Biochemist: The target is the putative HTH-type transcriptional regulator YybR from Actinomycetes: MLVLAALTESDYRFNALRRRVDGVSERMLAQTLQTLERDGLIVRTVLETIPPKVEYSLTPLGREVGSRLTDLIELIEGSMPAVLEARAEHDAR

The starting design is an 84-residue minibinder: SEDERVRRHAEAALEFFEEIREESGVSPARAASIVAAVMAELLGSPRLLRRIARELRREDPEFGRLFERNIRELLRDDDDDDDD

The predicted pose of the binder on its target:
């Protein structure tokens, strides 16, 4: 699952987002969020400083890009060989 | 084949790039950064991403160069200096 796709569902704090995007390392998630924020797709909001509470949410641009992700995912997943090829062969019977 | 898969991924990236630019009006540089980040997360393979970047440089040199630069940044190339 992509970070942008998860944020289309709801806003997330970092650890909740890491659990939602299964299999991503803390470092990789932090790097991805930094890039998306720099590009204007997400906003990082500091809700409290002590204890620190930070929430990530989509900008209008991020929501627009997120709405297009389904088509891209279908194109990429259509080329994933192990699962999709097995299913295609089964259905063709 | 992997070559055909690389071409399909490159075509998908280019289509997504054009769609973002048309609908969102962002600069080519920002659109390329977005596409690179999304593709990197989707594929999770530095080798595949570099092959896609090479294919894109052949098909659309401007986008391909921007895509390649952003992939290099995301993969944390040991050389942090700008080469602009």
């Amino acid at each position: 699952m992509l970070v942008l796709a998860a944020l289309t569902e709801s806003d997330y704090r970092f650890n909740a987002l890491r659990r939602r995007v299964d299999g991503v390392s803390e470092r990789m998630l932090a790097q991805t969020l930094q890039t998306l924020e720099r590009d204007g797709l997400i906003v990082r909001t500091v809700l409290e400083t002590i204890p620190p509470k930070v929430e990530y949410s989509l900008t209008p641009l991020g929501r627009e890009v997120g709405s297009r992700l389904t088509d891209l995912i279908e194109l990429i997943e259509g080329s994933m060989p192990a699962v999709l090829e097995a299913r295609a062969e089964h259905d063709a019977r | 084949s992997e070559d055909e898969r690389v071409r399909r991924h490159a075509e998908a990236a280019l289509e997504f790039f054009e769609e973002i630019r048309e609908e969102s009006g962002v600069s080519p540089a920002r659109a390329a950064s977005i596409v690179a980040a999304v593709m990197a997360e989707l594929l999770g393979s530095p080798r595949l991403l570099r092959r896609i970047a090479r294919e894109l440089r052949r098909e659309d040199p401007e986008f391909g160069r921007l895509f390649e630069r952003n992939i290099r940044e995301l993969l944390r190339d040991d050389d942090d200096d700008d080469d602009d």

Where do they meet?

Structural biologist: On a mostly helical target surface, where Leu61, Val65, Leu69, Leu72 and Ile76 form a hydrophobic patch flanked by Asp39, Glu64 and Arg68. The binder covers it mainly with its first two helices. Every structure and outcome here is a model's prediction, with no experiment behind it.

Biochemist: With the starting design as the current lead, what does D83N do?

Structural biologist: It ranks about the same and is not kept. Neither aspartate nor asparagine at this spot in the binder's tail stays in touch with the target.

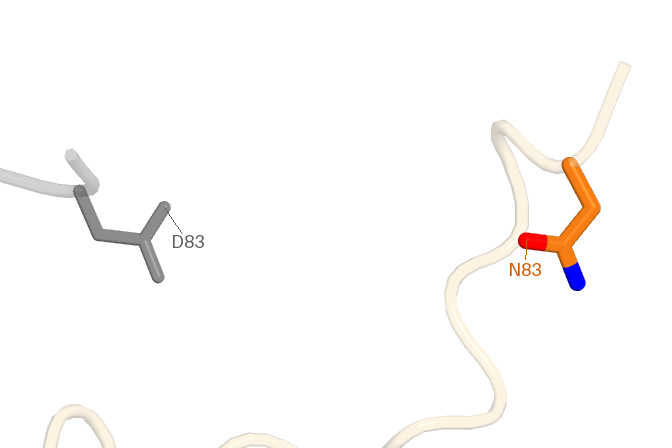
D83N, with the old binder laid onto the new pose and no target residue near enough to draw; close-ups show old side chains gray, new ones orange and target residues blue. These views use one predicted model apiece and draw its polar contacts as dashes; a bond that most other predictions lack is treated as absent in the text.

Biochemist: And E19I, in helix 1?

Structural biologist: It ranks far worse. Binder Glu19 lies against target Arg68 in a salt bridge, whereas the mutant cannot be placed reliably. A branched hydrocarbon probably suits this charged edge poorly.

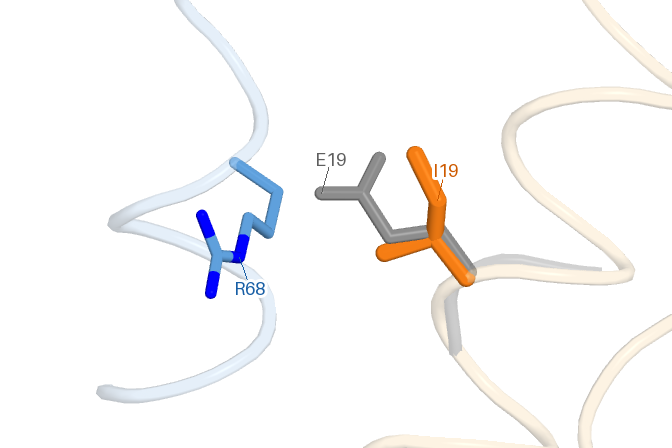
E19I laid onto the earlier design's pose, beside target Arg68.

Biochemist: What about A37I, in helix 2?

Structural biologist: The ranking holds level, so alanine stays. Binder Ala37 only grazes target Thr35 and Leu36; isoleucine rests against both and Thr32, without evident benefit.

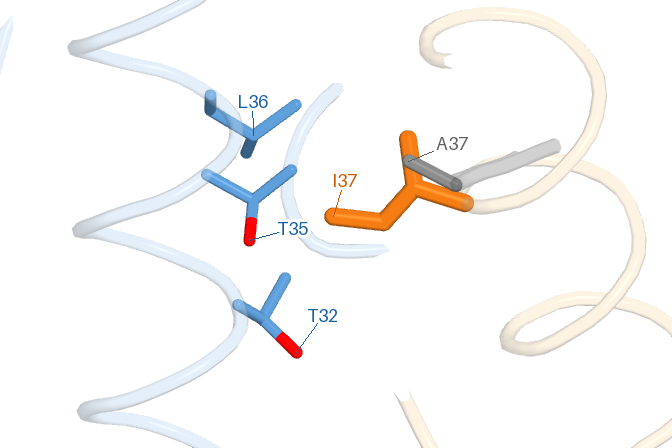
A37I with target Thr32, Thr35 and Leu36.

Biochemist: How does E15F+E23D fare?

Structural biologist: It underperforms badly in silico, with no dependable pose. In helix 1, Glu15 skims target Leu75 and Glu23 pairs with target Arg68. Either mutation could be responsible.

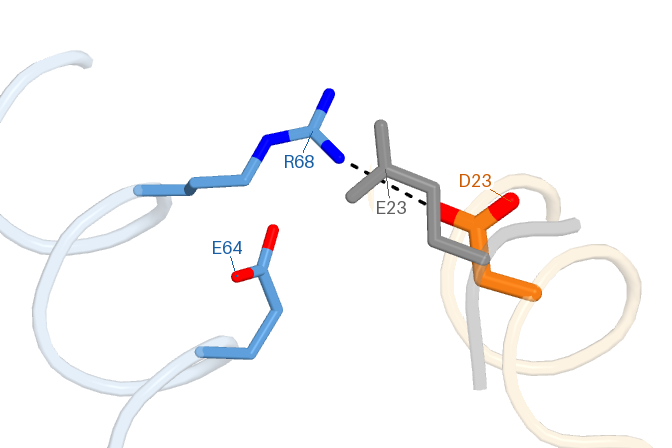
E23D with target Glu64 and Arg68.

Biochemist: And E41M+R76H?

Structural biologist: This mutant ranks far worse, and its placement is uncertain. Binder Glu41, in helix 2, touches target Leu2 and hydrogen-bonds to the Val3 backbone, while the binder's loop residue Arg76 has no stable partner. That casts suspicion on E41M without isolating it.

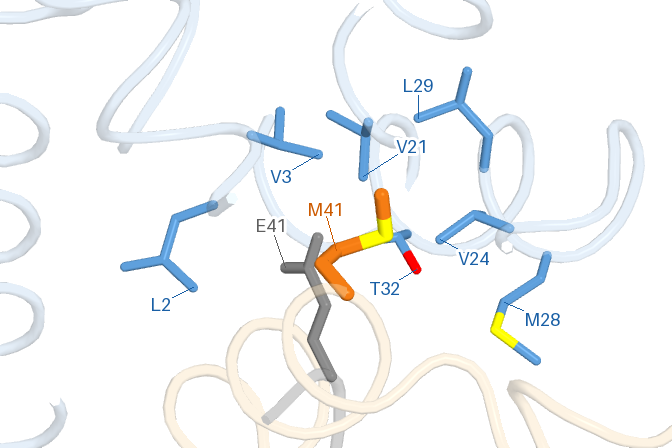
E41M with nearby target residues, including Leu2, Val3 and Thr32.

Biochemist: What happens with E41Y+L42W?

Structural biologist: It ranks far worse, and no convincing complex emerges. Besides replacing Glu41, it enlarges binder Leu42, which nestles against target Leu2 and Leu72. Two aromatics may overcrowd this corner, though their effects are inseparable.

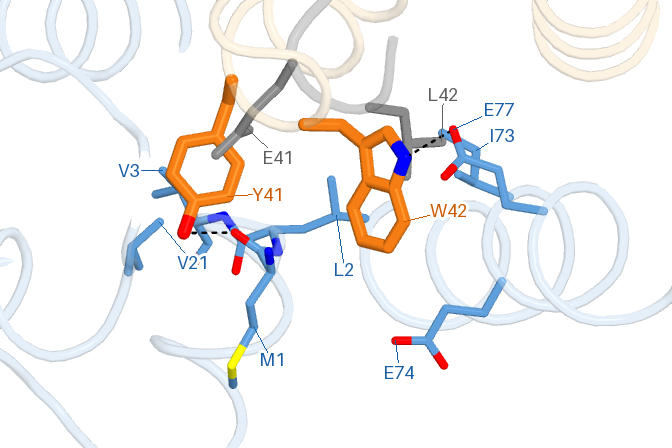
E41Y+L42W with target residues including Leu2, Val3 and Ile73.

Biochemist: And E19Q?

Structural biologist: It ties with the current lead, which stays. Glutamine loses the salt bridge but still lies along target Arg68. Set beside isoleucine, this suggests that a long polar side chain matters more than charge.

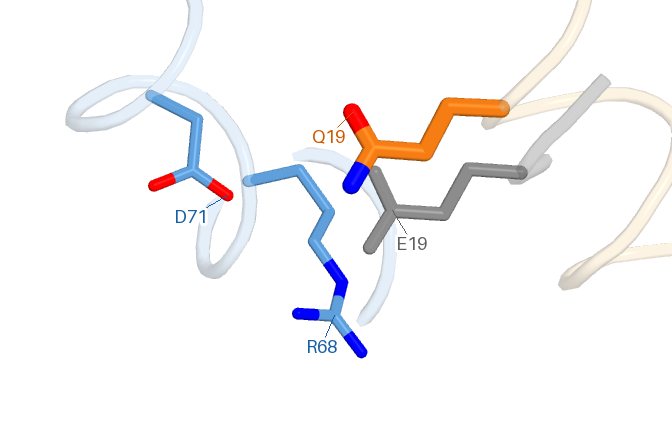
E19Q with target Arg68 and Asp71.

Biochemist: What does F16W do?

Structural biologist: It underperforms heavily in silico. Phe16, on binder helix 1, sits against target Arg68, Leu69 and Leu72. Tryptophan leaves the pose unresolved, plausibly because its larger ring does not fit there.

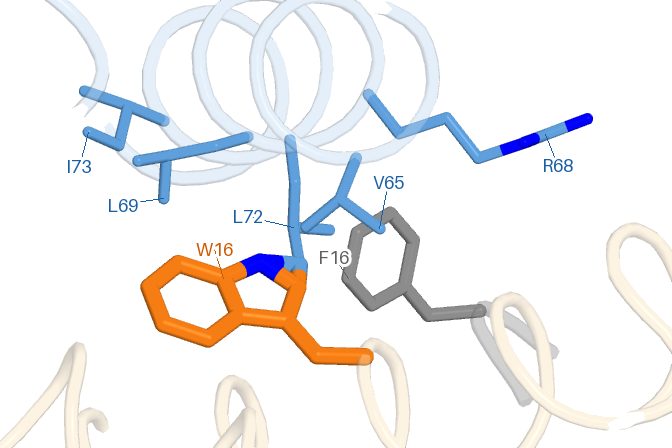
F16W with target Val65, Arg68, Leu69, Leu72 and Ile73.

Biochemist: And E41L?

Structural biologist: It ranks far worse, without a trustworthy pose, so replacing binder Glu41 alone is enough to do harm. A leucine side chain cannot hydrogen-bond to the target's Val3 backbone, and losing that bond may underlie the earlier Glu41 results too.

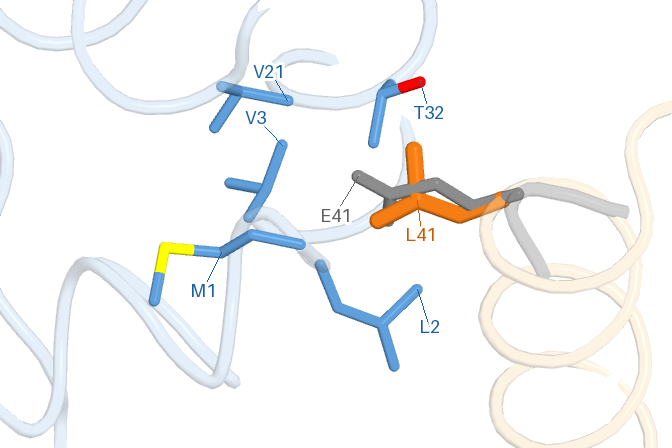
E41L laid onto the earlier design's pose, near target Leu2, Val3 and Thr32.

Biochemist: How about R76E?

Structural biologist: It ranks much the same and is set aside. Neither side chain engages the target steadily, which probably explains why this binder loop tolerates a charge reversal.

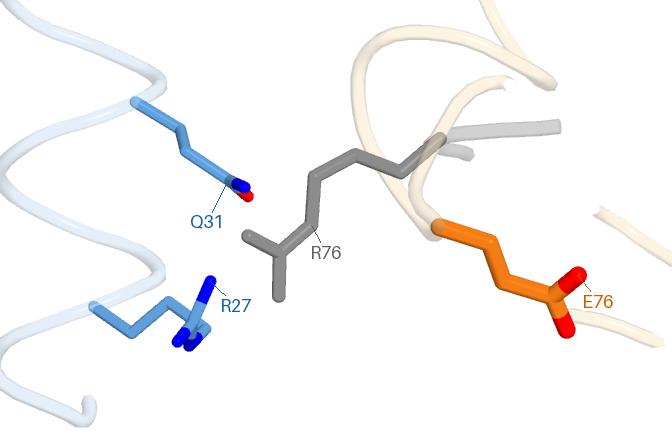
R76E with target Arg27 and Gln31.

Biochemist: And A37V?

Structural biologist: It ranks better and becomes the current lead. Valine settles against target Thr32 and Thr35, a surface alanine hardly reaches, although binder Ile20 loses touch with target Val65. Valine may match the threonines' methyl groups well, but contacts alone don't explain why isoleucine brings no gain.

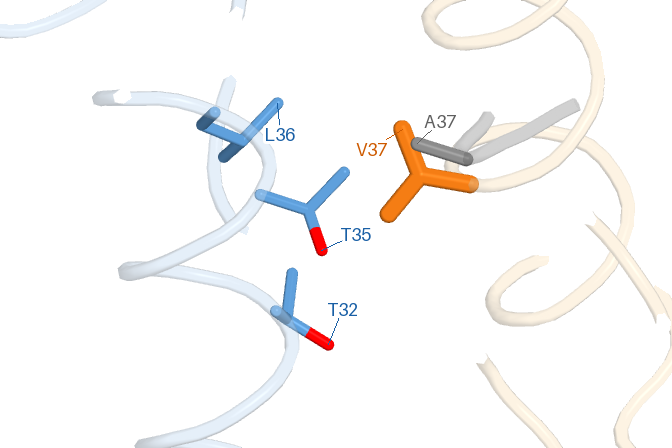
A37V with target Thr32, Thr35 and Leu36.

Biochemist: What about E73R+L75F, in helix 4?

Structural biologist: The pair outperforms the current lead in silico, and both are carried forward. Binder Phe75 reaches target Met28, where leucine has no lasting contact, and binder Val38 picks up target Leu72. Binder Arg73 gives up glutamate's salt bridge to target Arg38 and a backbone hydrogen bond to target Gln31, leaving two positive charges close together. The new packing may outweigh that cost, but neither mutation is seen alone.

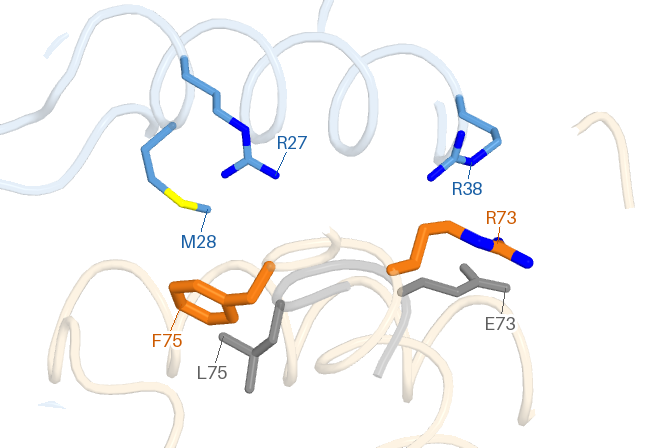
E73R+L75F with target Arg27, Met28 and Arg38.

Biochemist: And E23D by itself?

Structural biologist: It makes no real difference, so binder Glu23 remains. Aspartate preserves the salt bridge to target Arg68, while sitting near the like-charged Glu64. This points to E15F as the trouble in the earlier pair, although the background has since changed.

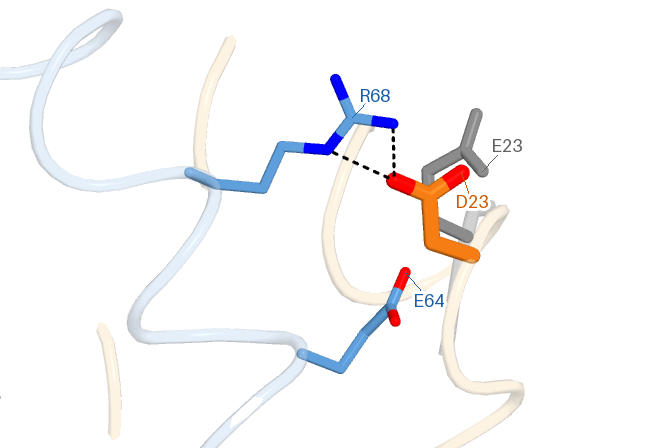
E23D with target Glu64 and Arg68.

Biochemist: How does R8L+E19I do?

Structural biologist: It ranks far worse and has no reliable pose. Binder Arg8, in helix 1, only brushes target Leu75 and Ser79. E19I, already damaging alone, could account for the drop, so we learn little about R8L.

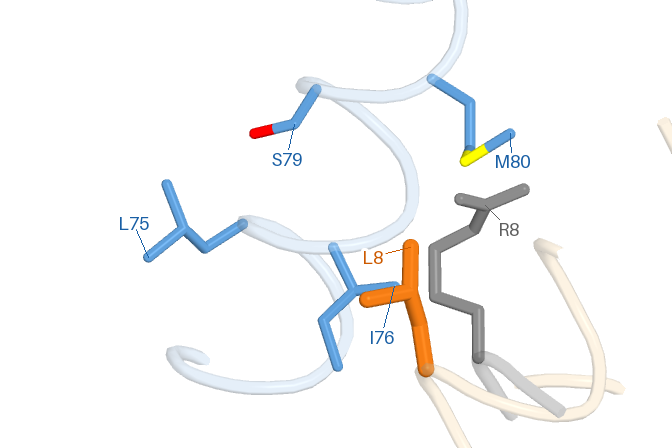
R8L with target Leu75, Ile76, Ser79 and Met80.

Biochemist: And S24W, at the end of helix 1?

Structural biologist: It ranks worse. Serine scarcely meets target Leu61, Glu64 and Val65; tryptophan covers them and Arg68, and hydrogen-bonds to Glu64. However, binder Phe16 and Glu23 no longer rest against Arg68, so the big ring may disturb its neighbours.

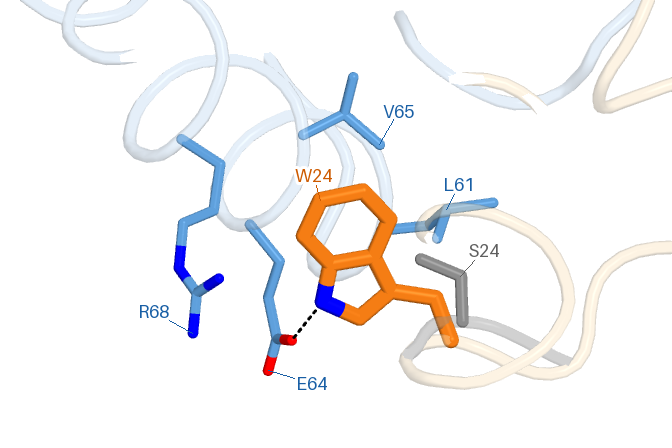
S24W with target Leu61, Glu64, Val65 and Arg68.

Biochemist: What about S24L?

Structural biologist: This one ranks better and is the new current lead. Leucine also spans target Leu61, Glu64, Val65 and Arg68. Binder Glu23 and Leu74 lose their packing against target Arg68 and Gln31 respectively, but binder Phe16 keeps its contacts. Leucine seems to fill the space serine leaves, without tryptophan's crowding.

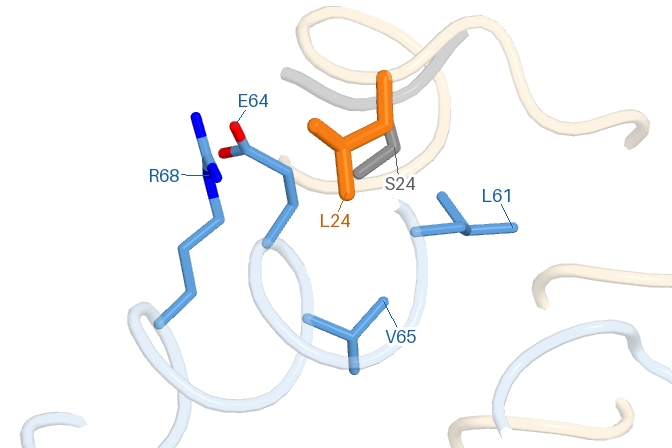
S24L with target Leu61, Glu64, Val65 and Arg68.

Biochemist: And R30F, in helix 2?

Structural biologist: It underperforms by a wide margin in silico. Phenylalanine retains arginine's contact with target Asp39 and adds Leu61, but binder Ile34 slips off Asp39 and binder Leu24 off target Arg68. An uncharged ring is probably a poorer neighbour for the aspartate than a positive side chain.

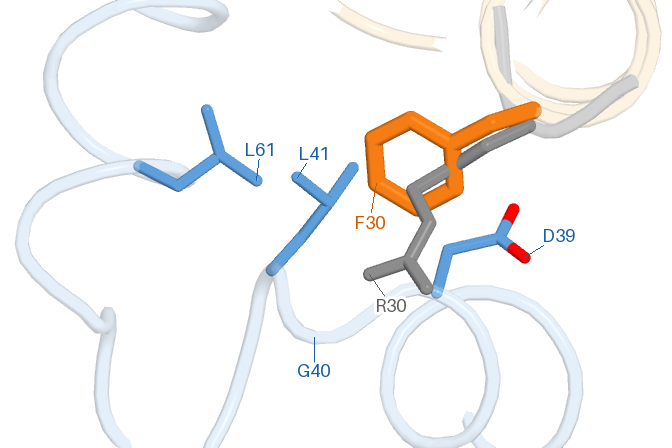
R30F with target Asp39, Gly40, Leu41 and Leu61.

Biochemist: What does S33T+D80P do?

Structural biologist: It ranks far worse. Binder Thr33 keeps serine's hydrogen bond to target Asp39 and presses against it, while its helix 2 neighbours Ile34, Val37 and Leu42 lose target Asp39, Thr32 and Leu72 respectively. In helix 5, Pro80 drops aspartate's faint contact with target Arg27. The added methyl may shift helix 2, or proline may distort helix 5; this mutant cannot tell us which.

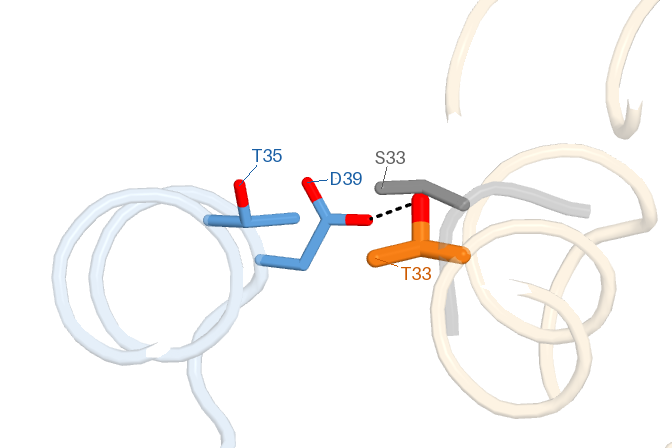
S33T with target Thr35 and Asp39.

Biochemist: And I20L, in helix 1?

Structural biologist: It ranks about level and is not adopted. Leucine reaches target Val65, which isoleucine no longer does, but binder Glu23 loses its salt bridge to target Arg68. The changes may cancel.

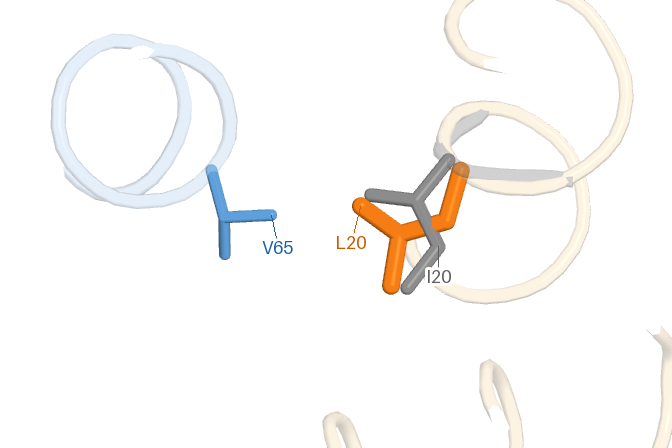
I20L with target Val65.

Biochemist: Which design is best overall?

Structural biologist: The one carrying S24L+A37V+E73R+L75F, which ranks far better than the start and has a confidently predicted interface: SEDERVRRHAEAALEFFEEIREELGVSPARAASIVAVVMAELLGSPRLLRRIARELRREDPEFGRLFERNIRRLFRDDDDDDDD

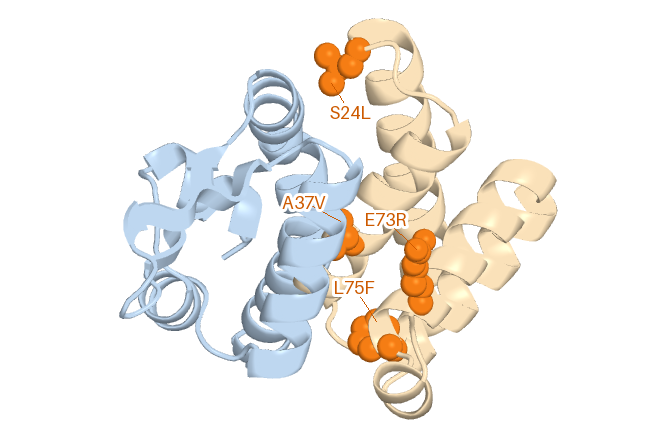
The final complex, with the target pale blue, the binder pale orange and side chains that differ from the start as orange spheres.

Biochemist: So what does this target want from a binder?

Structural biologist: The predictions favor a closely fitted hydrophobic core, with binder Phe16, Val38, Met39 and Leu42 over target Leu69, Leu72 and Ile76. Moderate aliphatic side chains extend it: binder Leu24 by target Leu61 and Val65, and binder Val37 by target Thr32 and Thr35. Binder Phe75 against target Met28 is favored too, though only seen together with binder Arg73.

Around that core, they favor polar partners: binder Glu41 at the target's Val3 backbone, glutamate or glutamine at binder position 19 along target Arg68, and binder Arg30 and Ser33 beside target Asp39. They argue against hydrophobic replacements at binder positions 19, 30 and 41, and against tryptophan at 16 or 24. Extra contact seems to help only when the side chain suits both the space and its neighbours.